The starting design was a nanobody (VHH) of 119 residues, set against a bacterial plasmid stabilization protein. Its CDR2 lay across a largely helical face of the target, while CDR3 reached toward the strand and loop near the target's N-terminus.

Target sequence: MFQLIFTESYFKKEKTFLKKHNELTDKYKNILKLLELNPNHPSLKLHKLQGKFQDKYAISLTYSYRILLSFAVVENEILLIDIGNHEDVY

Starting nanobody: EVQLVESGGGLVQPGGSLRLSCAASGFTLDDYQISWVRQAPGKGLEWVSYIRPPIDYTNYADSVKGRFTISRDNSKNTLYLQMNSLRAEDTASYYCARYSYETFGLDVWGQGTLVTVSS

Backbone model:
């Protein structure tokens, strides 16, 4: 099981996102639980980003919205970096 | 001064219920992830549950899932742990602790409240 790491920056982005998209709250909770259990679960569509985002990953919240994250090498931890539509997250 | 104060522990029969409280002062509970952690006599710390804002995102250790419920009353700045179907192995000191955005660990702890489940 992975531990999710929430920075103050992510918390603010999360708050803003869910204020705009409160209908996604239950889906977001389910996505976080899946991420803790198995980040490779097919419904997350985990994929590695290229270029300047090397060692960064994205998962799908919906067709339009993504969560940006990274894995800590040493500690089985997932750092949550950003949330939003894929044009804004990258 | 940032503080957490637990209360509500006591002696209870197996199968019984108990509700623990964790009163916060010096900060707003709804700005932080808060955890319940327990320590059985002579054992190490065991994580029990957490709740985090801005949504009611909750998680539980498998050993308590379905029996324990974490909740928050923001008007009282107080965290709760409702414990149902208690078992002897739930006997422990129960602590609430605050997640740190600086260290990503638990930095503010209460003094604990003792729960004893015994016939």
């Amino acid at each position: 099981m992975f531990q999710l790491i929430f920075t103050e920056s992510y918390f603010k982005k999360e708050k803003t996102f869910l204020k705009k998209h409160n209908e996604l709250t239950d889906k977001y909770k389910n996505i976080l639980k899946l991420l803790e259990l198995n980040p490779n679960h097919p419904s997350l569509k985990l994929h590695k980003l290229q270029g300047k985002f090397q060692d960064k990953y994205a998962i799908s919240l919906t067709y339009s919205y993504r969560i940006l994250l990274s894995f800590a090498v040493v500690e089985n931890e997932i750092l949550l970096i950003d949330i939003g539509n894929h044009e804004d997250v990258y | 001064e940032v503080q957490l104060v637990e209360s509500g522990g006591g002696l209870v029969q197996p199968g019984g219920s108990l509700r623990l409280s964790c009163a916060a002062s010096g900060f707003t509970l709804d700005d932080y992830q808060i955890s319940w952690v327990r320590q059985a006599p002579g054992k190490g710390l065991e994580w029990v549950s957490y709740i985090r804002p801005p949504i009611d995102y909750t998680n539980y250790a498998d050993s308590v899932k379905g029996r324990f419920t974490i909740s928050r009353d923001n008007s009282k700045n107080t965290l709760y742990l409702q414990m149902n179907s208690l078992r002897a192995e739930d006997t422990a000191s129960y602590y609430c602790a605050r997640y740190s955005y600086e260290t990503f660990g638990l930095d503010v702890w209460g003094q604990g409240t003792l729960v004893t489940v015994s016939s």

Numbering runs sequentially along each chain and follows no antibody scheme. All structures and outcomes here were computed, with each verdict coming from a prediction and none from an experiment.

In CDR2, R52, P53 and P54 gathered around the target's F6, F11, E14 and K15, and I55 and Y57 covered its surface from L18 to K33. The binder's Y50, Y57 and N59 all hydrogen-bonded to the target's E36. From CDR3, Y99, Y101 and F104 met the target between I5 and F11. Each trial was compared with the parent sequence, the best design up to that point.

The first trial, D56N in CDR2, left predicted binding unchanged. The aspartate only grazed the target's K29, and so did the asparagine. Its negative charge apparently contributed little, even with a lysine nearby.

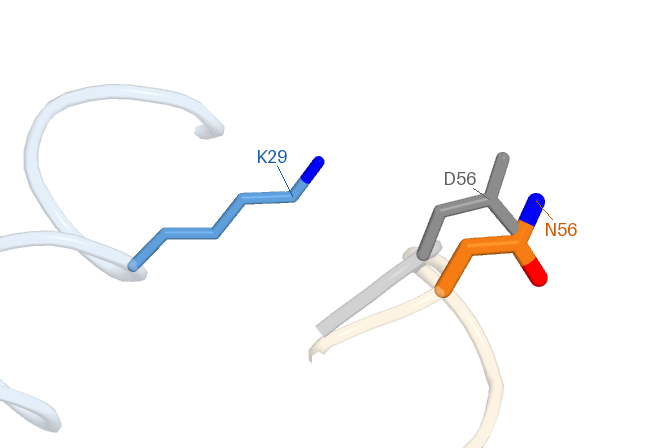
D56N beside the target's K29, with the old side chain in gray, the new one in orange and target residues in blue. Each close-up shows one of several predicted models, with close polar atoms joined by dashes; the description keeps to bonds found in a majority of the models.

With F104W, in CDR3, predicted binding was reduced. The phenylalanine had rested against the target's I5 and T7, whereas the tryptophan variant could not be placed reliably on the target. The larger indole may have been a poor fit for that patch.

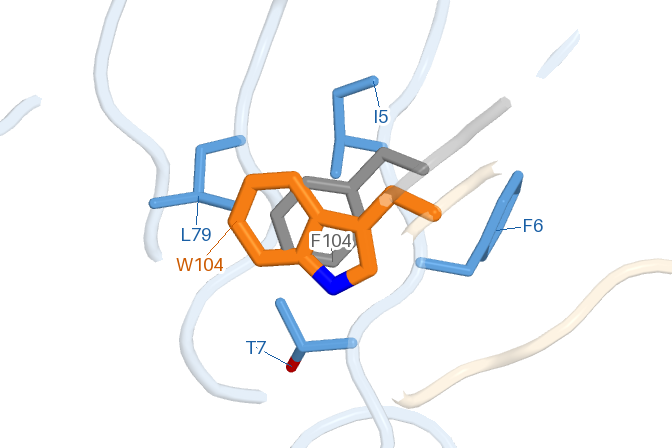
F104W with the target's I5, F6, T7 and L79.

F104I also reduced predicted binding, and again no dependable complex emerged. Isoleucine is hydrophobic but branched and shorter, so hydrophobicity alone did not seem to replace a flat phenyl ring against the target's I5 and T7.

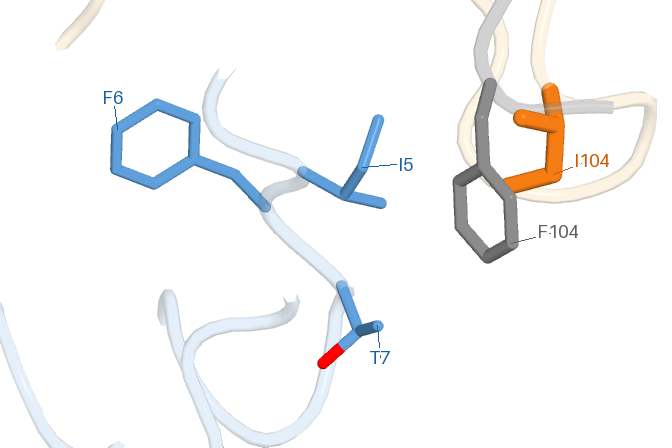
F104I with the target's I5, F6 and T7.

The CDR2 mutation T58E made no appreciable difference to predicted binding. Position 58 hydrogen-bonded to the target's K33 through its own backbone, and glutamate kept that bond without adding a side-chain contact.

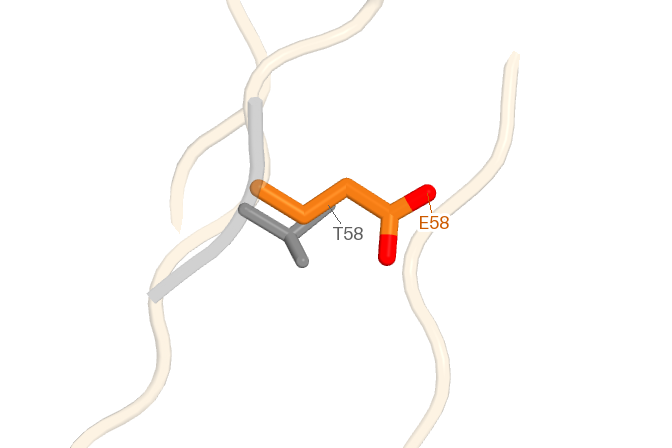
T58E, with no target residue close enough to be drawn.

Y101L, in CDR3, sharply reduced predicted binding. The tyrosine had spanned the target's T7, E8 and F11, where a loop runs into a helix, and with leucine the binder's position became uncertain. A broad aromatic ring probably covered this junction in a way that a shorter aliphatic group could not.

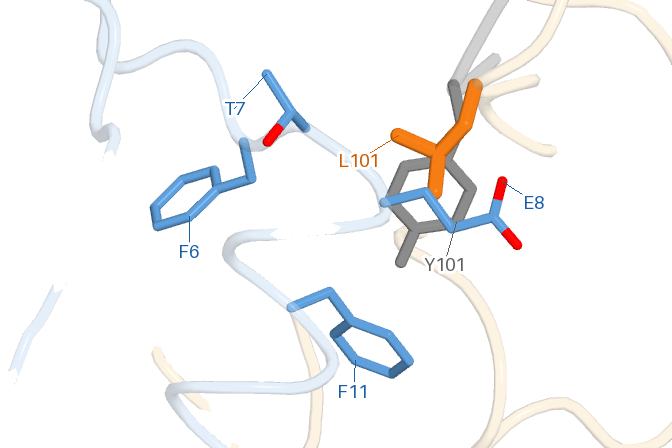
Y101L with the target's F6, T7, E8 and F11.

Next came R52N in CDR2, for which predicted binding was reduced. Arginine had done double duty, lying against the target's F6 and forming a salt bridge with its E14. Asparagine has neither the length nor the charge, which may be why no convincing pose was found.

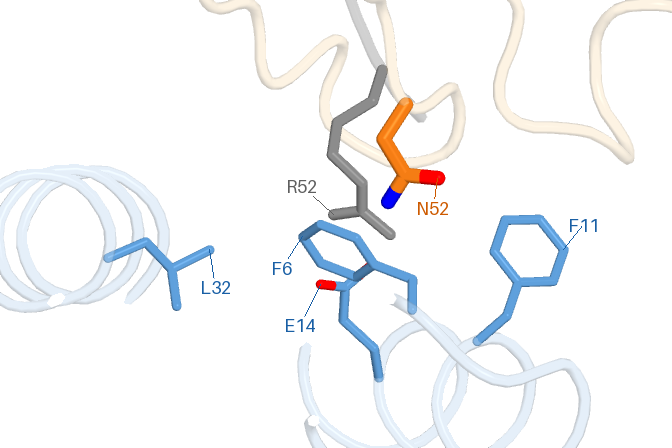
R52N with the target's F6, F11, E14 and L32.

D56P reduced predicted binding and left the docking unresolved. The aspartate's marginal contact with the target's K29 hardly explains this. More plausibly, since asparagine had been tolerated, proline's restricted backbone and missing amide hydrogen disturbed the loop between the binder's I55 and Y57.

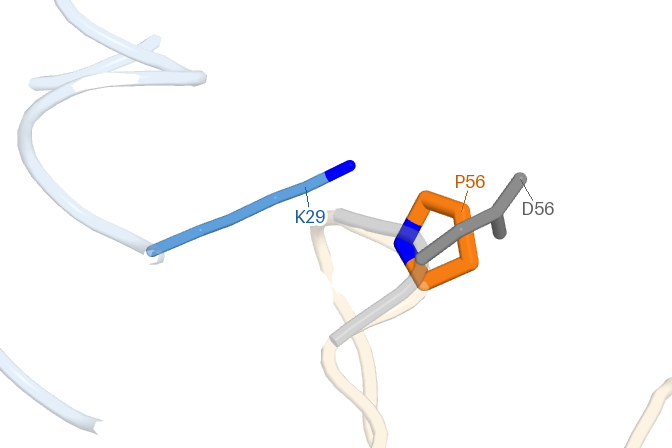
D56P beside the target's K29.

After Y57H, in CDR2, predicted binding was about the same. Histidine still leaned on the target's L32 and K33 and hydrogen-bonded to its E36. The tyrosine's contact with the target's K29 disappeared, as did the backbone bond from the binder's T58 to the target's K33. A smaller polar ring seemed able to do the essential work.

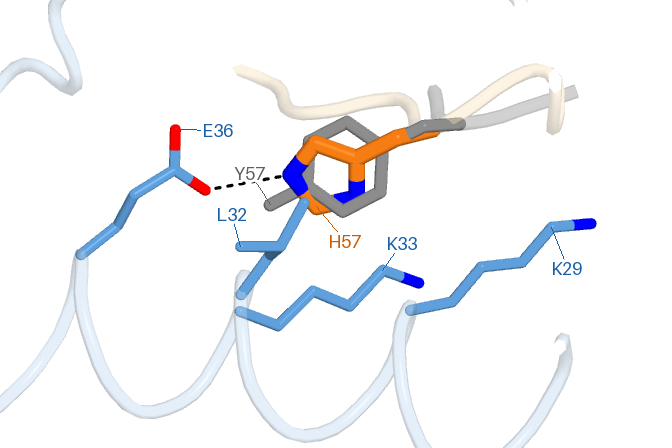
Y57H with the target's K29, L32, K33 and E36.

The R52D mutation brought a large reduction in predicted binding, with no trustworthy pose. Besides giving up the arginine's reach to the target's F6, it put a negative charge where a salt bridge to the target's E14 had been. Repulsion would account for its faring worse than neutral asparagine.

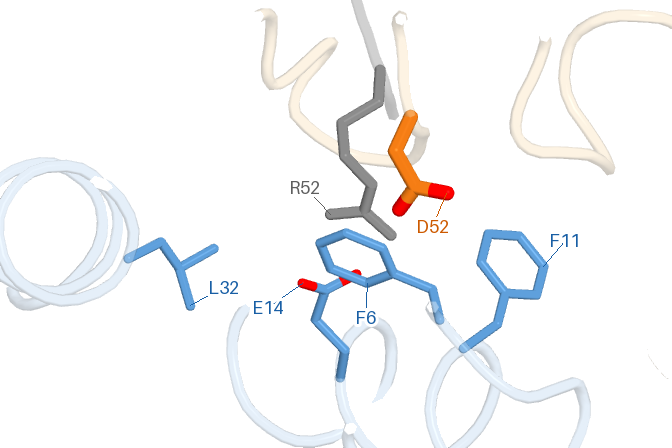
R52D with the target's F6, F11, E14 and L32.

I55P, in CDR2, greatly reduced predicted binding. Isoleucine had nestled among the target's L18, T25, Y28 and K29, and the proline variant found no settled position. A third consecutive proline, after the binder's P53 and P54, may have distorted the loop as well as withdrawing a branched side chain from this largely nonpolar patch.

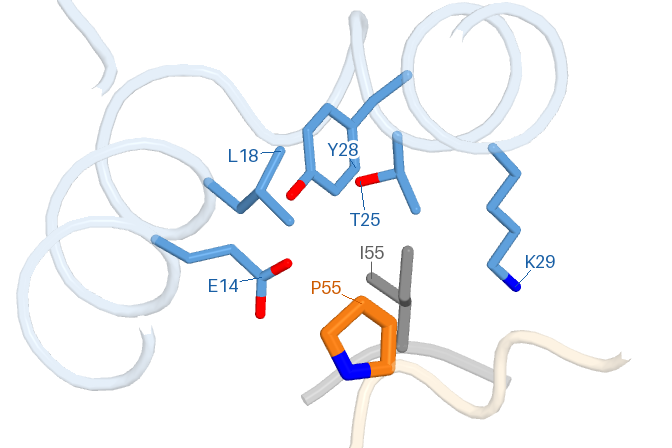
I55P with the target's E14, L18, T25, Y28 and K29.

Predicted binding held steady with T58K. The backbone hydrogen bond to the target's K33 survived, just as it had with glutamate. That opposite charges were equally tolerated suggested this side chain had little to do with the interface.

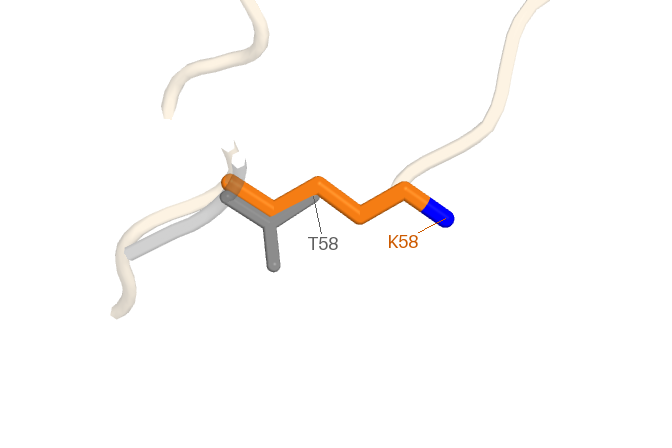
T58K, with no target residue near enough to be shown.

For R52Q, predicted binding was reduced, and the complex could not be modelled with confidence. Glutamine reaches farther than asparagine and can donate hydrogen bonds, but it is uncharged. It apparently could not stand in for arginine between the target's F6 and E14.

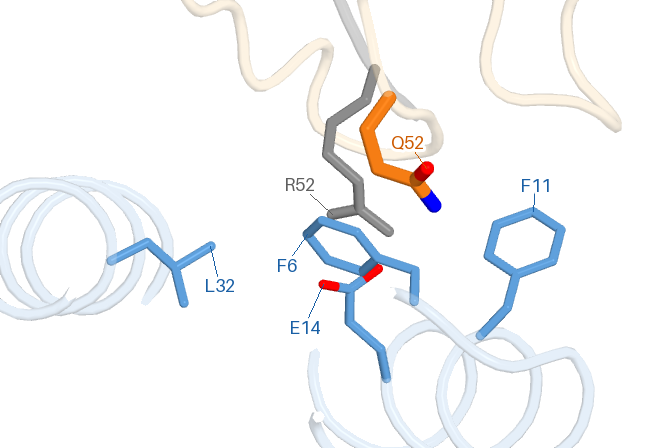
R52Q with the target's F6, F11, E14 and L32.

Y57I reduced predicted binding by a wide margin and gave no reliable arrangement of the chains. Tyrosine had lain along the target's K29, L32 and K33 while bonding to its E36. Isoleucine offers neither a ring nor a side-chain hydrogen bond, and histidine had kept both, so one or both of these features probably mattered.

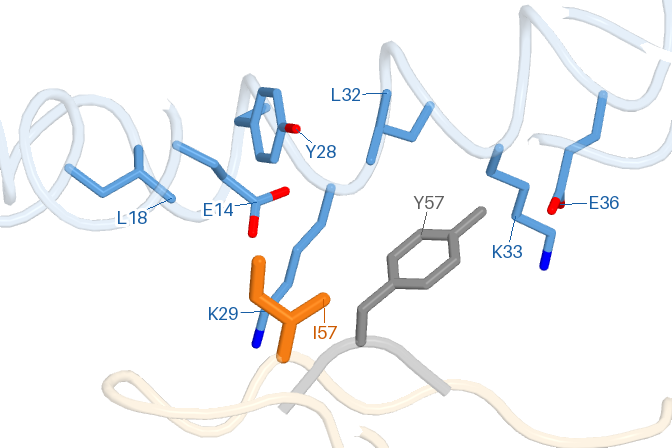
Y57I with the target's E14, L18, Y28, K29, L32, K33 and E36.

With I55V, predicted binding improved. Valine kept the contacts with the target's L18, T25 and K29, let go of its Y28, and gained a hydrogen bond from its own backbone to the target's K29. Removing one carbon may have let the loop settle closer while preserving a branched hydrophobic group. This variant became the parent sequence.

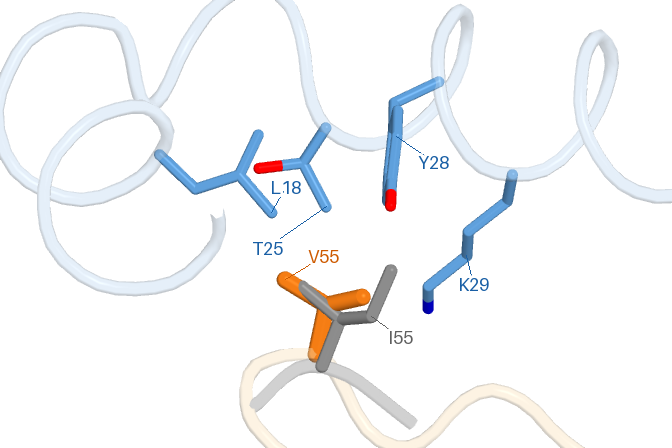
I55V with the target's L18, T25, Y28 and K29.

On that background, F104G reduced predicted binding. Glycine made no lasting contact where the ring had met the target's I5 and T7, and the effects reached into CDR2. The binder's V55 picked up the target's Y28, but Y50 lost its bond to the target's E36, and Y57 lost both its contact with the target's K29 and a bond to the backbone of K33. The phenyl ring may therefore have helped to seat the whole binder.

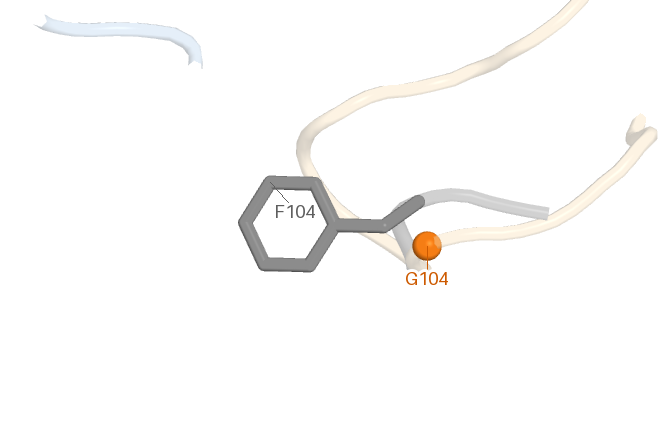
F104G, with the old binder laid onto the new pose and no target residue close enough to be drawn.

R52Y led to reduced predicted binding. Tyrosine lay against the target's F6, F11 and E14 and hydrogen-bonded to the last, and the binder's Y101 gained contact with the target's F6. However, the salt bridge was gone, the binder's P54 parted from the target's K15, and T58 lost its backbone bond to the target's K33. Together with the earlier replacements, this suggested that a long, positively charged side chain served better here than extra packing.

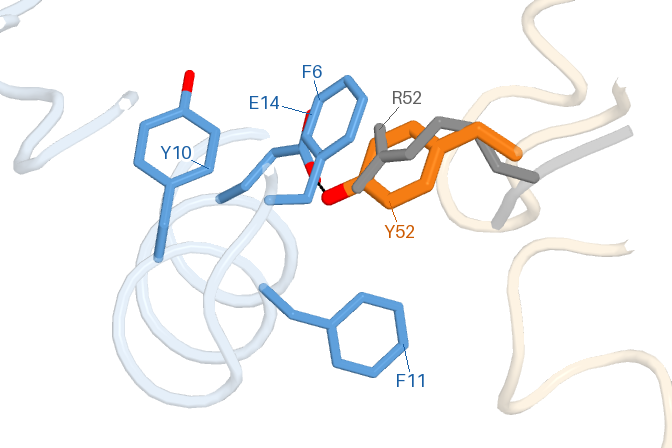
R52Y with the target's F6, Y10, F11 and E14.

Y50L, in CDR2, left predicted binding essentially unchanged. Leucine made no persistent contact, so the tyrosine's hydrogen bond to the target's E36 was lost. The binder's Y57 also gave up its packing against the target's E36 and its bond to the backbone of K33. The remaining bonds to that glutamate, from the binder's Y57 and N59, may have been enough.

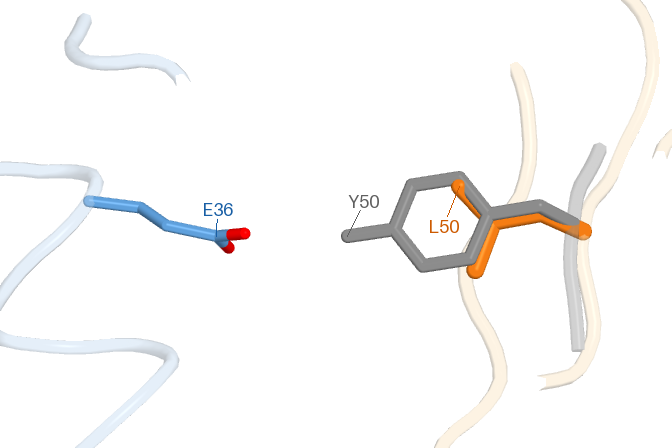
Y50L beside the target's E36.

P54F, in CDR2, greatly improved predicted binding. Proline had touched the target's F11, E14 and K15, whereas phenylalanine kept F11 and K15, left E14 and extended to K19. Elsewhere, the binder's V55 traded the target's T25 for Y28, Y101 gained the target's F6, and T58 lost its backbone bond to the target's K33. The ring probably covered more of the helix, resting on an aromatic neighbour and the hydrocarbon stems of the lysines, although freeing the backbone from proline may also have helped. The mutation was kept.

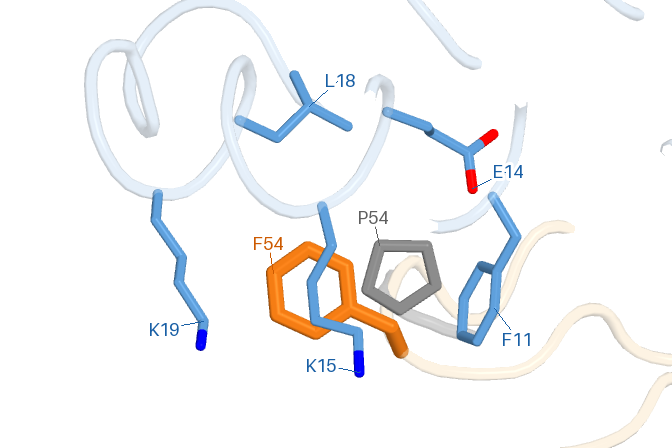
P54F with the target's F11, E14, K15, L18 and K19.

The best design overall thus carried I55V and P54F. Its predicted binding was greatly improved over the start, though the modelled interface was only moderately confident. In that model the framework residue W47 also touched the target's M1.

Final nanobody: EVQLVESGGGLVQPGGSLRLSCAASGFTLDDYQISWVRQAPGKGLEWVSYIRPFVDYTNYADSVKGRFTISRDNSKNTLYLQMNSLRAEDTASYYCARYSYETFGLDVWGQGTLVTVSS

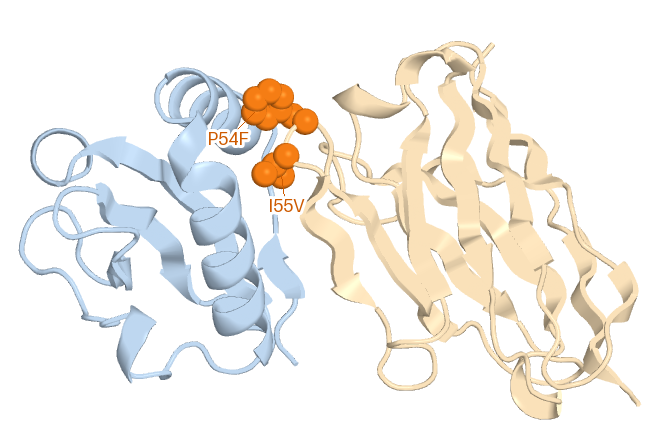
The whole final complex, with the target in pale blue, the binder in pale orange and the side chains that differ from the start as orange spheres.

For this target, the predictions favored a CDR2 with phenylalanine at 54 against the target's F11, K15 and K19, and a compact valine at 55 against its L18, Y28 and K29. They favored arginine at 52, bridging the target's F6 and E14, and a hydrogen-bonding ring at 57, tyrosine or histidine, beside its L32, K33 and E36. In CDR3 they preferred tyrosine at 101 over the target's F6 to F11 stretch, and phenylalanine at 104 on its I5 and T7. The binder's P53, N59 and Y99 also made contacts but were never varied.

There was latitude for either charge at binder position 58, asparagine at 56 and leucine at 50, without predicted gain. The changes the predictions disfavored were proline at 55 or 56, the aliphatic replacements tried at 57 and 101, a bulkier ring or no ring at 104, and loss of the positive charge at 52, above all by placing an acid opposite the target's E14.